# Changing a minibinder against Doc toxin, one residue at a time

A tryptophan on a β-strand near the target's N-terminus is the landmark of this site, with a valine and a phenylalanine on either side and a helix just beyond. The target is the bacterial death on curing protein, or Doc toxin, and the binder is a 63-residue minibinder.

Target sequence: MKVVWFAYVMLDLKLVKDCIAQDNSKAVQQMVESIKKSVFLLSQQPSSGRLGRVPNTRELIAHKTPFILPYRVRDNQIEILRVLHTSRQRPKDIL

Starting binder: MEFSPADKRRMVRHYRRQRRRYRRRTGKSFRPSEMIQFTADDGIVFAIPVSEYERLAEELDRQ

Computed backbone of the complex, before any changes:
């Protein structure tokens, strides 16, 4: 299934990188690759995420990372909406 | 995490083309929250709101 990334994901990933990259650019690179891999696997099994807090959304837990990716399936496409940290403030609205 | 200058120019051209086609077909303008897809040079597909395309277009026009 085709994957489309919401532009806000770019900002979310920048914040993630800034949080981690103080002395560990390798960990940032590994984390980004884990996110990409998890999304690729999701594209093969679009319903594999858990039900999201926002109606008509699901959540992908990015393997070996502390991140959750809210997504939805619409128009036969997977829309990746945000990248959120598992331990902290999850917004009520992801759109 | 920013689009390259070349991608930014491609984004604005792509958006303006889509805006013209939409206006010709419907007589309407896009709403600011509508998402228009763009494929970056690396093949990644993004959904970008019209408001962001308009902001970027204004930025490039000022140069």
């Amino acid at each position: 299934m085709k994957v489309v990334w919401f532009a806000y994901v770019m900002l979310d990933l920048k914040l993630v990188k800034d949080c981690i990259a103080q002395d560990n650019s390798k960990a940032v690179q590994q984390m980004v690759e884990s996110i990409k891999k998890s999304v690729f696997l999701l594209s093969q099994q679009p319903s594999s995420g858990r039900l999201g807090r926002v109606p008509n959304t699901r959540e992908l837990i990015a393997h070996k990372t502390p991140f959750i990716l809210p997504y939805r399936v619409r128009d036969n496409q997977i829309e990746i909406l945000r990248v959120l940290h598992t331990s902290r403030q999850r917004p009520k609205d992801i759109l | 995490m920013e689009f390259s200058p070349a991608d930014k120019r491609r984004m604005v051209r792509h958006y303006r083309r889509q805006r013209r086609r939409y206006r010709r077909r419907t007589g309407k303008s896009f709403r600011p929250s509508e998402m228009i897809q763009f494929t970056a040079d690396d093949g990644i597909v993004f959904a970008i709101p019209v408001s962001e395309y308009e902001r970027l277009a204004e930025e490039l026009d000022r140069q």

All structures and effects here are model predictions, untested by experiment.

The binder's second strand pairs with the target's strand through backbone hydrogen bonds, from binder Val45 and Ala47 to target Trp5 and Ala7. Its first strand contributes Met35 and Gln37, while its N-terminal loop lies against the target's helix. Each step makes one change to the template, meaning the best design so far.

## Step 1: Q37N

Gln37, on the binder's first strand, hydrogen-bonds to target Lys2 and Gln77 and rests against Val4. The Q37N variant comes out with a large loss in predicted affinity.

Asn37 only grazes Val4 and Gln77, and the hydrogen bonds are gone. Asparagine offers the same amide on a side chain one methylene shorter, so the likely problem is reach. The starting design remains the template.

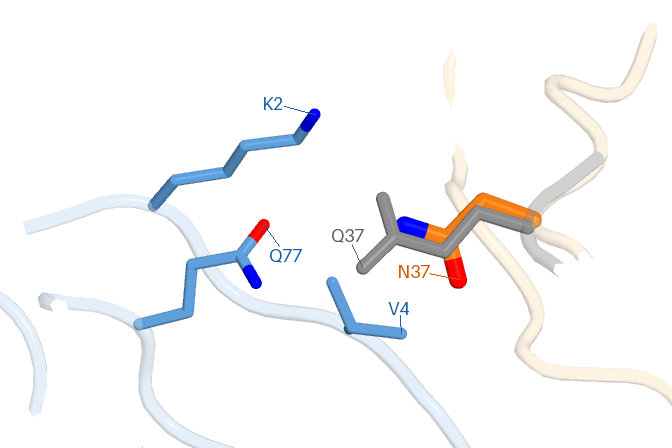
Q37N beside target Lys2, Val4 and Gln77, with the old side chain in gray, the new one in orange and target residues in blue. Dashes in these pictures mark polar contacts in a single prediction; the text follows the consensus of the predictions, so the two can differ.

## Step 2: Q37E

This change keeps the length of binder Gln37 but swaps the amide that bonds to target Lys2 and Gln77 for a carboxylate. With Q37E in place, the binder is predicted to fall far short of the template.

Glu37 forms a salt bridge with Lys2, and binder Ile48 settles against target Ala7, but position 37 loses Gln77 and Val4. An amide can both donate and accept hydrogen bonds, whereas a carboxylate only accepts, which may explain why the charge pair is a poor trade. Gln37 stays.

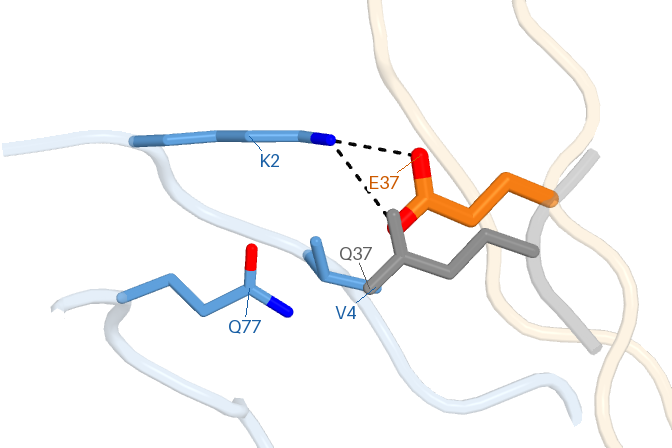
Q37E shown with target Lys2, Val4 and Gln77.

## Step 3: M1Y

Met1, at the tip of the binder's N-terminal loop, lies against Met10 and Leu13 of the target's helix. The computed effect of M1Y is unfavorable for binding.

Tyr1 keeps Met10 but loses Leu13. A flexible methionine can probably follow this nonpolar surface more closely than a rigid ring with a polar tip. The template keeps Met1.

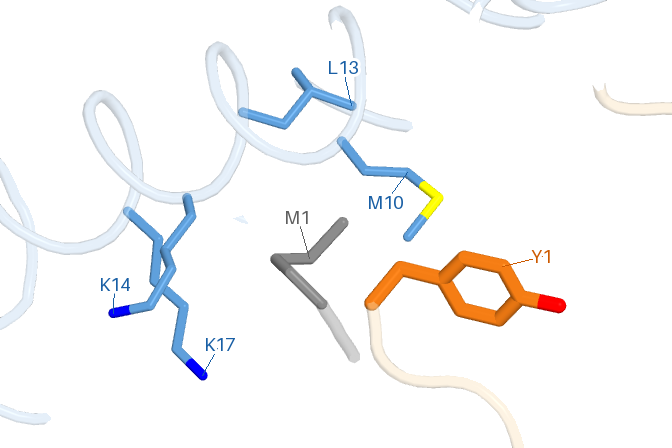
M1Y near target Met10, Leu13, Lys14 and Lys17.

## Step 4: A47G

Binder Ala47 makes backbone hydrogen bonds with target Trp5 and Ala7, and its methyl group touches Phe6. In the A47G variant, predicted recognition of the target is far poorer than in the template.

The variant cannot be placed on the target with confidence, so there are no new contacts to interpret. Glycine removes the methyl and frees the backbone, and either could plausibly destabilize the strand pairing. The change is dropped.

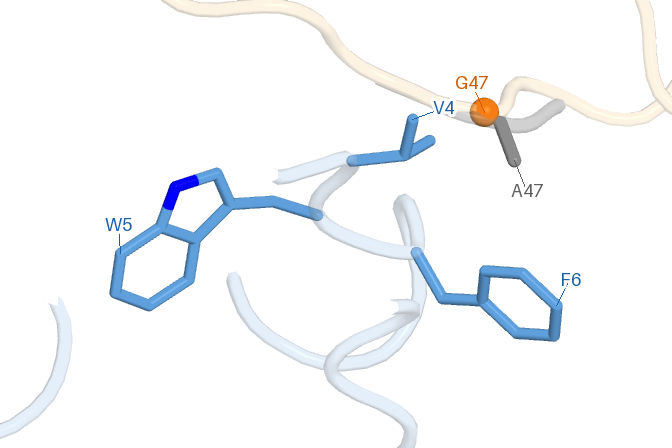
A47G alongside target Val4, Trp5 and Phe6.

## Step 5: I48F

Ile48, next along the binder's second strand, only brushes target Ala7. Once I48F is made, the modelled interaction with the target is severely undermined.

Again, no reliable binding arrangement emerges, and such a light original contact does not explain so large an effect. Perhaps the ring does not fit, or the β-branched isoleucine helps shape the binder's own strand. Ile48 is retained.

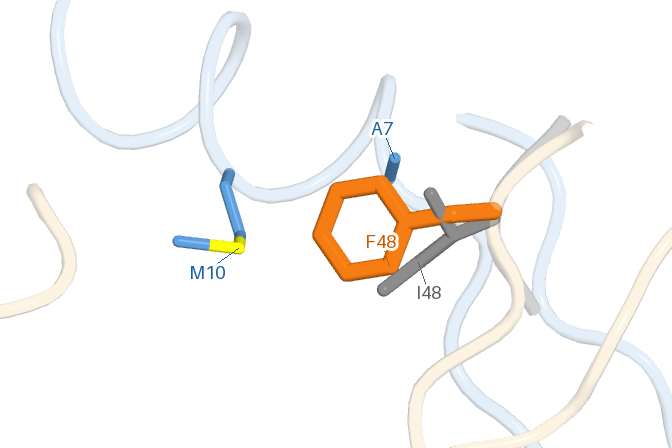
I48F with target Ala7 and Met10.

## Step 6: Q37A

Here binder Gln37, the partner of target Lys2, Val4 and Gln77, is cut back to a methyl group. For Q37A, the result is a steep loss of predicted affinity.

The model no longer settles on a trustworthy complex. Taken with asparagine and glutamate, this suggests that the position needs both the length and the neutral amide of glutamine. The template is unchanged.

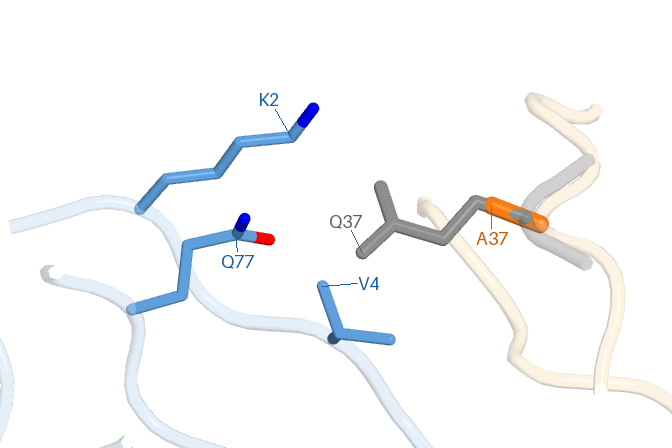
Q37A in the vicinity of target Lys2, Val4 and Gln77.

## Step 7: A47L

This change enlarges binder Ala47, which touches target Phe6 and pairs with the backbone of Trp5 and Ala7. Carrying A47L, the binder underperforms the template in predicted binding.

Leu47 keeps those interactions and also reaches target Val4 and Glu79. However, binder Gln37 loses its own contact with Val4. The leucine may be crowding a valuable neighbor, and it also puts a nonpolar group beside a carboxylate. Ala47 stays.

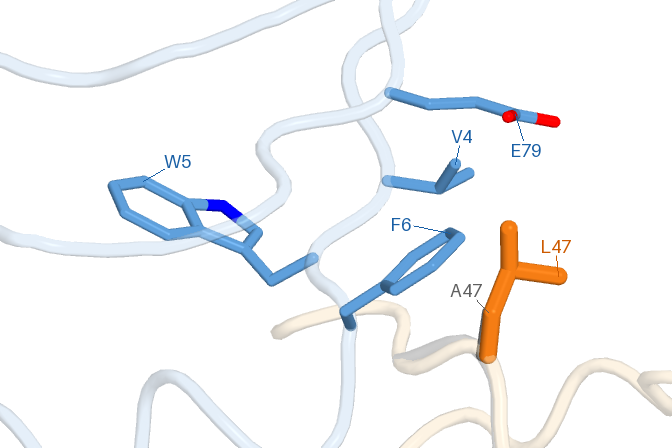
A47L among target Val4, Trp5, Phe6 and Glu79.

## Step 8: I44L

Ile44, on the binder's second strand, leans on target Trp5. The predicted effect of I44L is favorable for binding.

Leu44 makes only glancing contact with Trp5 and Lys36, while binder Ile48 now sits against target Ala7. Moving the side chain's branch point may let the strand settle differently. The contacts are an incomplete explanation, though, since Q37E gained the same Ala7 contact and fared badly. I44L goes into the template.

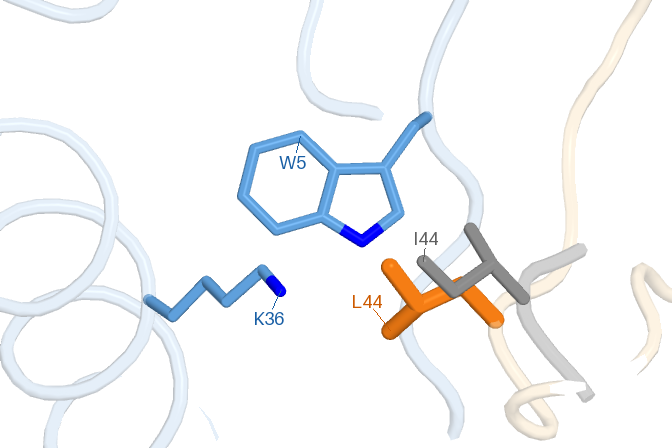
I44L next to target Trp5 and Lys36.

## Step 9: F46W

Binder Phe46 sits between the strand-pairing residues and touches target Trp5 and Met10. In the F46W variant, modelled recognition of the target improves on the template.

Trp46 holds on to both and extends to Phe6, Ala7 and Val9. The larger indole probably covers more of the nonpolar surface where the target's strand runs into its helix. The template now carries I44L + F46W.

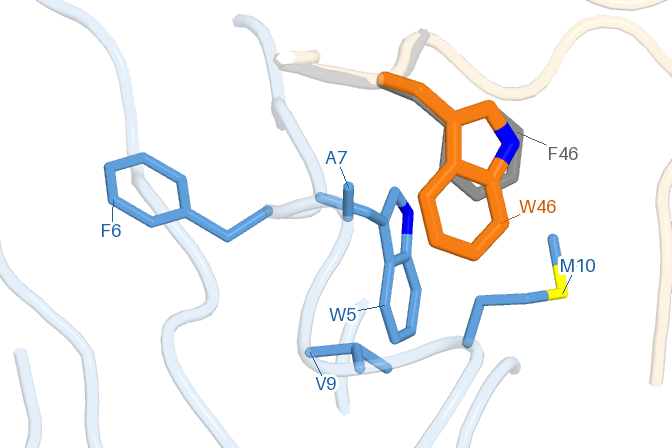
F46W with target Trp5, Phe6, Ala7, Val9 and Met10.

## Step 10: P49M

Pro49, toward the end of the binder's second strand, has only a faint contact with target Ala7. Once P49M is made, the interaction with the target is predicted to weaken.

Met49 merely skims target Tyr8. The change likely gives up proline's backbone restraint without gaining useful packing in return. Pro49 is kept.

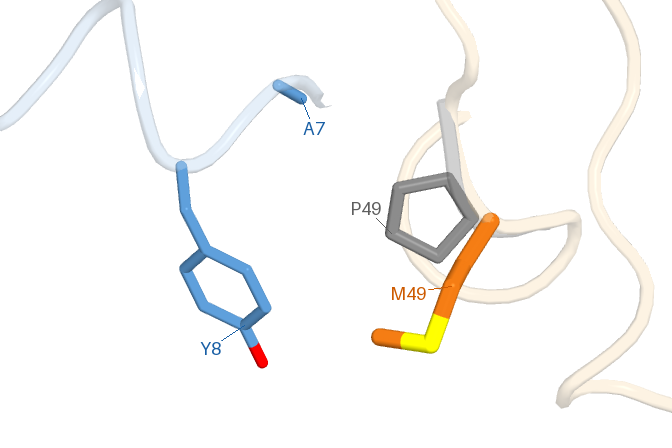
P49M near target Ala7 and Tyr8.

## Step 11: V45T

Binder Val45 lies against target Lys2 and Val4 and shares backbone hydrogen bonding with Trp5. The V45T variant comes out level with the template in predicted affinity.

Thr45 keeps the backbone pairing and the Lys2 contact but lets go of Val4. Threonine has nearly the same β-branched shape as valine, which seems to matter more here than being entirely nonpolar. With nothing gained, Val45 stays.

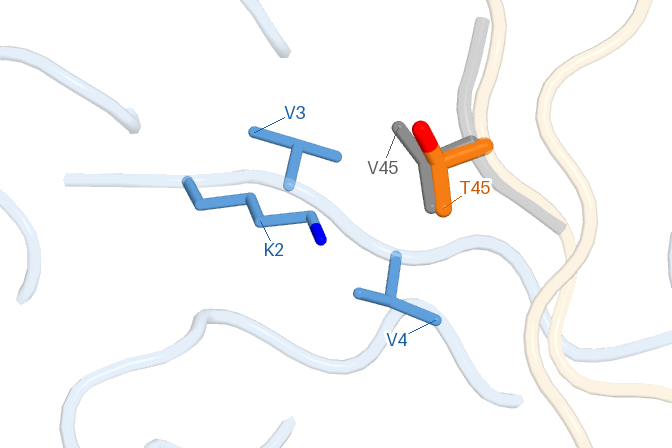
V45T alongside target Lys2, Val3 and Val4.

## Step 12: K8H

Lys8 is in the binder's first helix and has no lasting contact with the target. With K8H in place, the binder is predicted to outperform the template.

His8 has no persistent target contact either. The difference appears at binder Met1, which leaves target Met10 and picks up Trp5 and Lys36. An indirect effect on how the N-terminal loop lies is plausible, though the contacts do not show how histidine would cause it. The template becomes K8H + I44L + F46W.

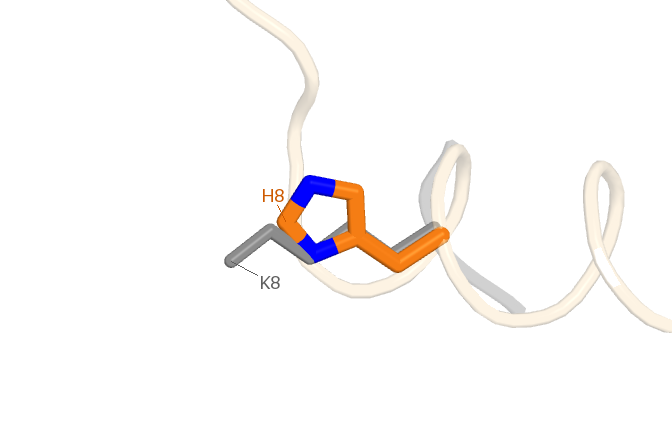
K8H on the binder, with no target residue close enough to be drawn.

## Step 13: V45F

This change puts an aromatic ring in place of binder Val45, which touches target Lys2 and Val4 and pairs with Trp5. The computed effect of V45F is strongly unfavorable for binding.

The binder shifts on the target. Phe45 is left just grazing Trp5, without the backbone hydrogen bonding, and binder Met1 loses contact with target Val32. The ring is probably too bulky for the space that valine and threonine fit, so the strands cannot pair as before. It is not carried forward.

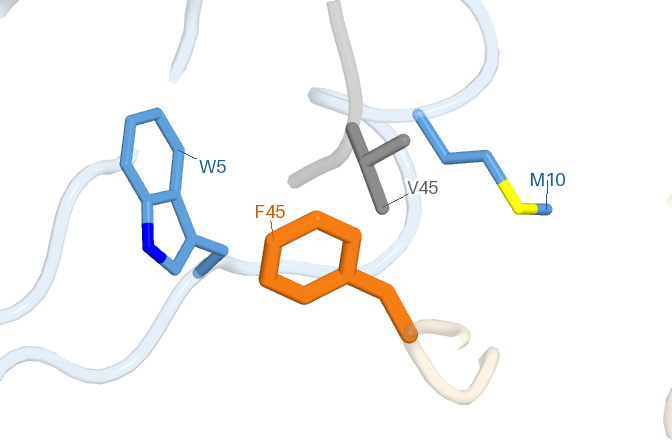
V45F with target Trp5 and Met10, the old binder overlaid on the new pose.

## Step 14: F3L

Phe3, in the binder's N-terminal loop, rests on target Met10. In the F3L variant, predicted recognition of the target is about equal to the template's.

Leu3 makes the same contact, which suggests that Met10 does not need an aromatic partner here. The template keeps Phe3.

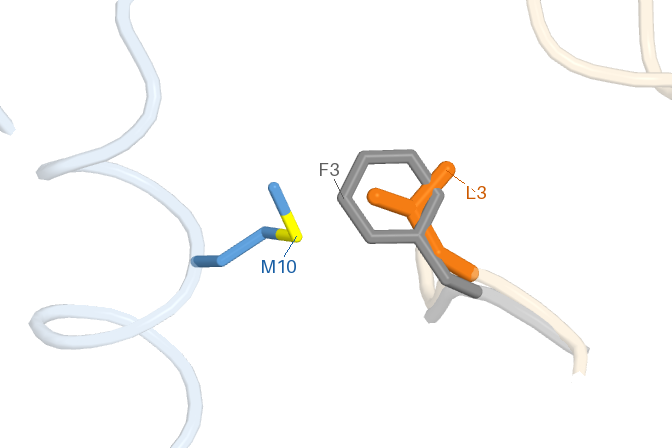
F3L beside target Met10.

## Step 15: S29P

Ser29 lies in a binder loop and does not consistently reach the target. Once S29P is made, the modelled interaction is preserved at about the template's level.

Pro29 also stays clear of the interface. The loop apparently accepts the stiffer backbone without benefiting from it, and Ser29 remains.

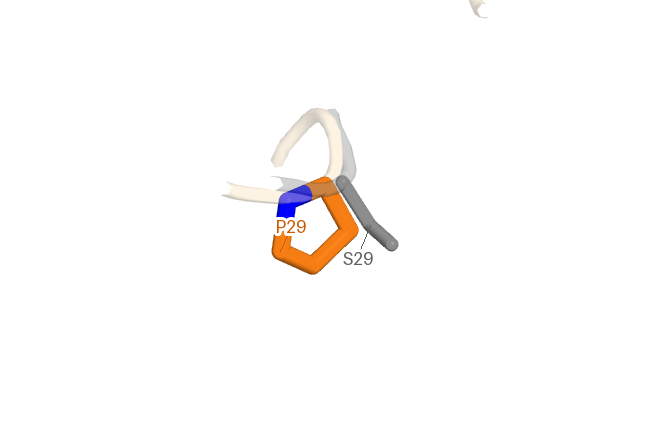
S29P on the binder, with no target residue near enough to appear.

## Step 16: F3V

Binder Phe3, the neighbor of target Met10, now becomes a much smaller, β-branched residue. F3V gives rough parity with the template in predicted affinity.

Val3 still reaches Met10. Since phenylalanine, leucine and valine all serve, a modest nonpolar contact seems sufficient. The template is unchanged.

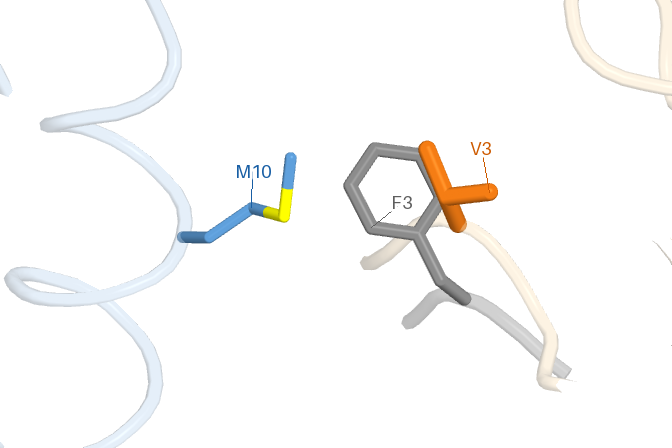
F3V shown with target Met10.

## Step 17: E2D

Glu2, in the binder's N-terminal loop, forms a salt bridge with Lys17 on the target's helix. With E2D in place, the binder is expected to bind less well than the template.

Asp2 loses the salt bridge and only brushes target Met10, while binder Met1 comes away from Trp5 and Lys36. The charge is the same, so the shorter side chain probably fails to reach the lysine, leaving the loop less well anchored. Glu2 stays.

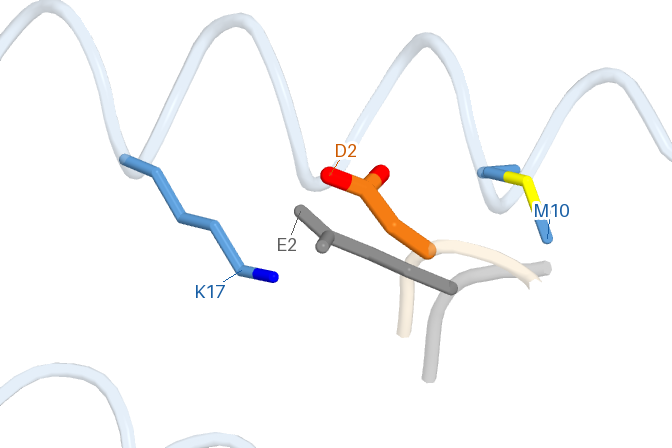
E2D near target Met10 and Lys17.

## Step 18: A47V

Binder Ala47, which touches target Phe6 and bonds to the backbone of Trp5 and Ala7, gains two methyl groups. The modelled effect of A47V is unfavorable for binding.

Val47 preserves those interactions and adds target Val4, but binder Gln37 loses Val4, just as it did with leucine. That repetition points to crowding between the two binder side chains, even with a residue that suits β-strands. Alanine is retained.

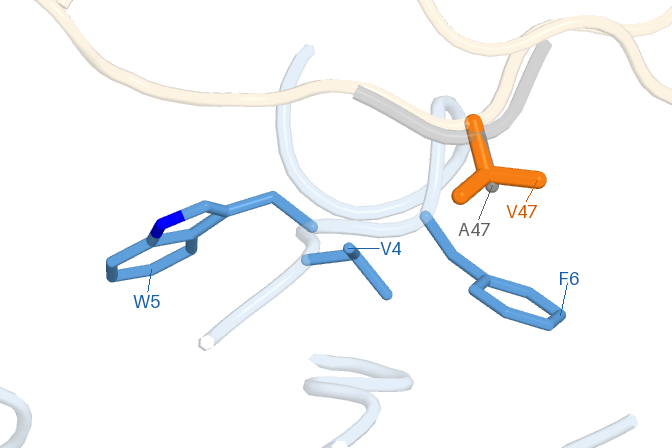
A47V alongside target Val4, Trp5 and Phe6.

## Step 19: V45I

This change adds one carbon to binder Val45, which touches target Lys2 and Val4 and pairs with Trp5. In the V45I variant, computed recognition of the target roughly matches the template.

Ile45 reproduces valine's contacts, including the backbone pairing. The position appears to accept compact β-branched residues generally, with no reward for the extra carbon. Val45 stays.

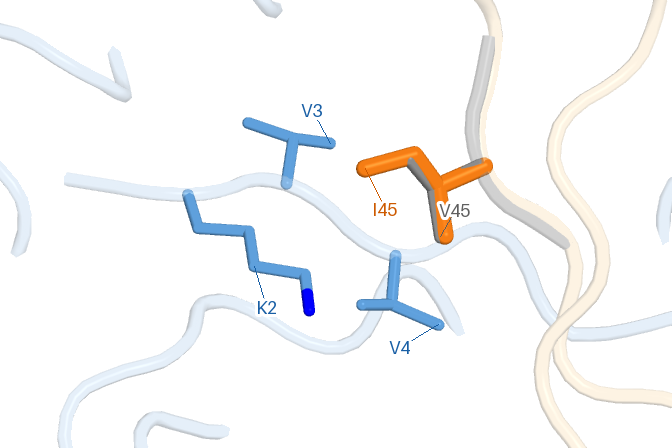
V45I with target Lys2, Val3 and Val4.

## The resulting design

The best design overall is K8H + I44L + F46W. Its predicted binding is far better than that of the starting binder, and its interface is modelled with confidence.

Final binder: MEFSPADHRRMVRHYRRQRRRYRRRTGKSFRPSEMIQFTADDGLVWAIPVSEYERLAEELDRQ

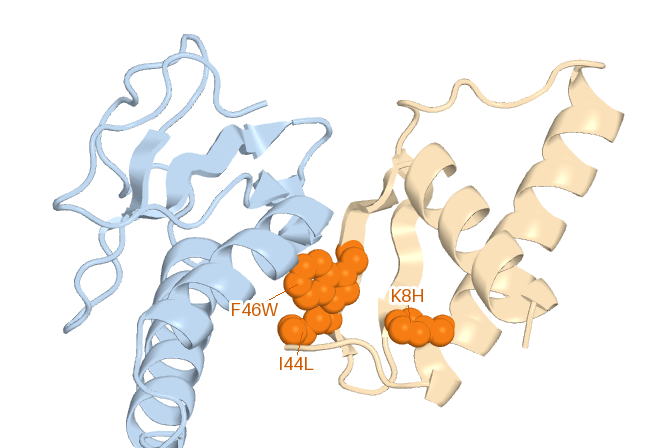
The whole final complex, with the target in pale blue, the binder in pale orange and the side chains that differ from the start as orange spheres.

## What this target wants from a binder

The predictions favor a binder strand paired with the backbone of target Trp5 and Ala7, through binder positions 45 and 47. Position 45 suits a compact β-branched residue such as valine, threonine or isoleucine. Position 47 does best with alanine, which touches target Phe6 and seems to leave room for binder Gln37. Between them, position 46 has space for tryptophan, which spans target Trp5, Phe6, Ala7 and Met10.

On the binder's first strand, the predictions strongly favor glutamine at 37, bonding to target Lys2 and Gln77 and resting on Val4. Binder Met35 also touches target Phe6, but it was never varied.

In the binder's N-terminal loop, the favored residues are a flexible methionine at 1, against target Trp5, Leu13, Val32 and Lys36, and a glutamate at 2, long enough to reach Lys17. Position 3 accepts nonpolar residues of various sizes against target Met10. Binder Leu44 and His8 also help predicted binding, probably indirectly.

The models argue most strongly against replacing binder Gln37, using glycine at 47, or putting phenylalanine at 45 or 48. They also disfavor enlarging Ala47, shortening Glu2, and swapping Met1 for tyrosine or Pro49 for methionine. On this surface, added bulk is predicted to pay off only where it fits without disturbing the strand pairing or a neighbor's contacts.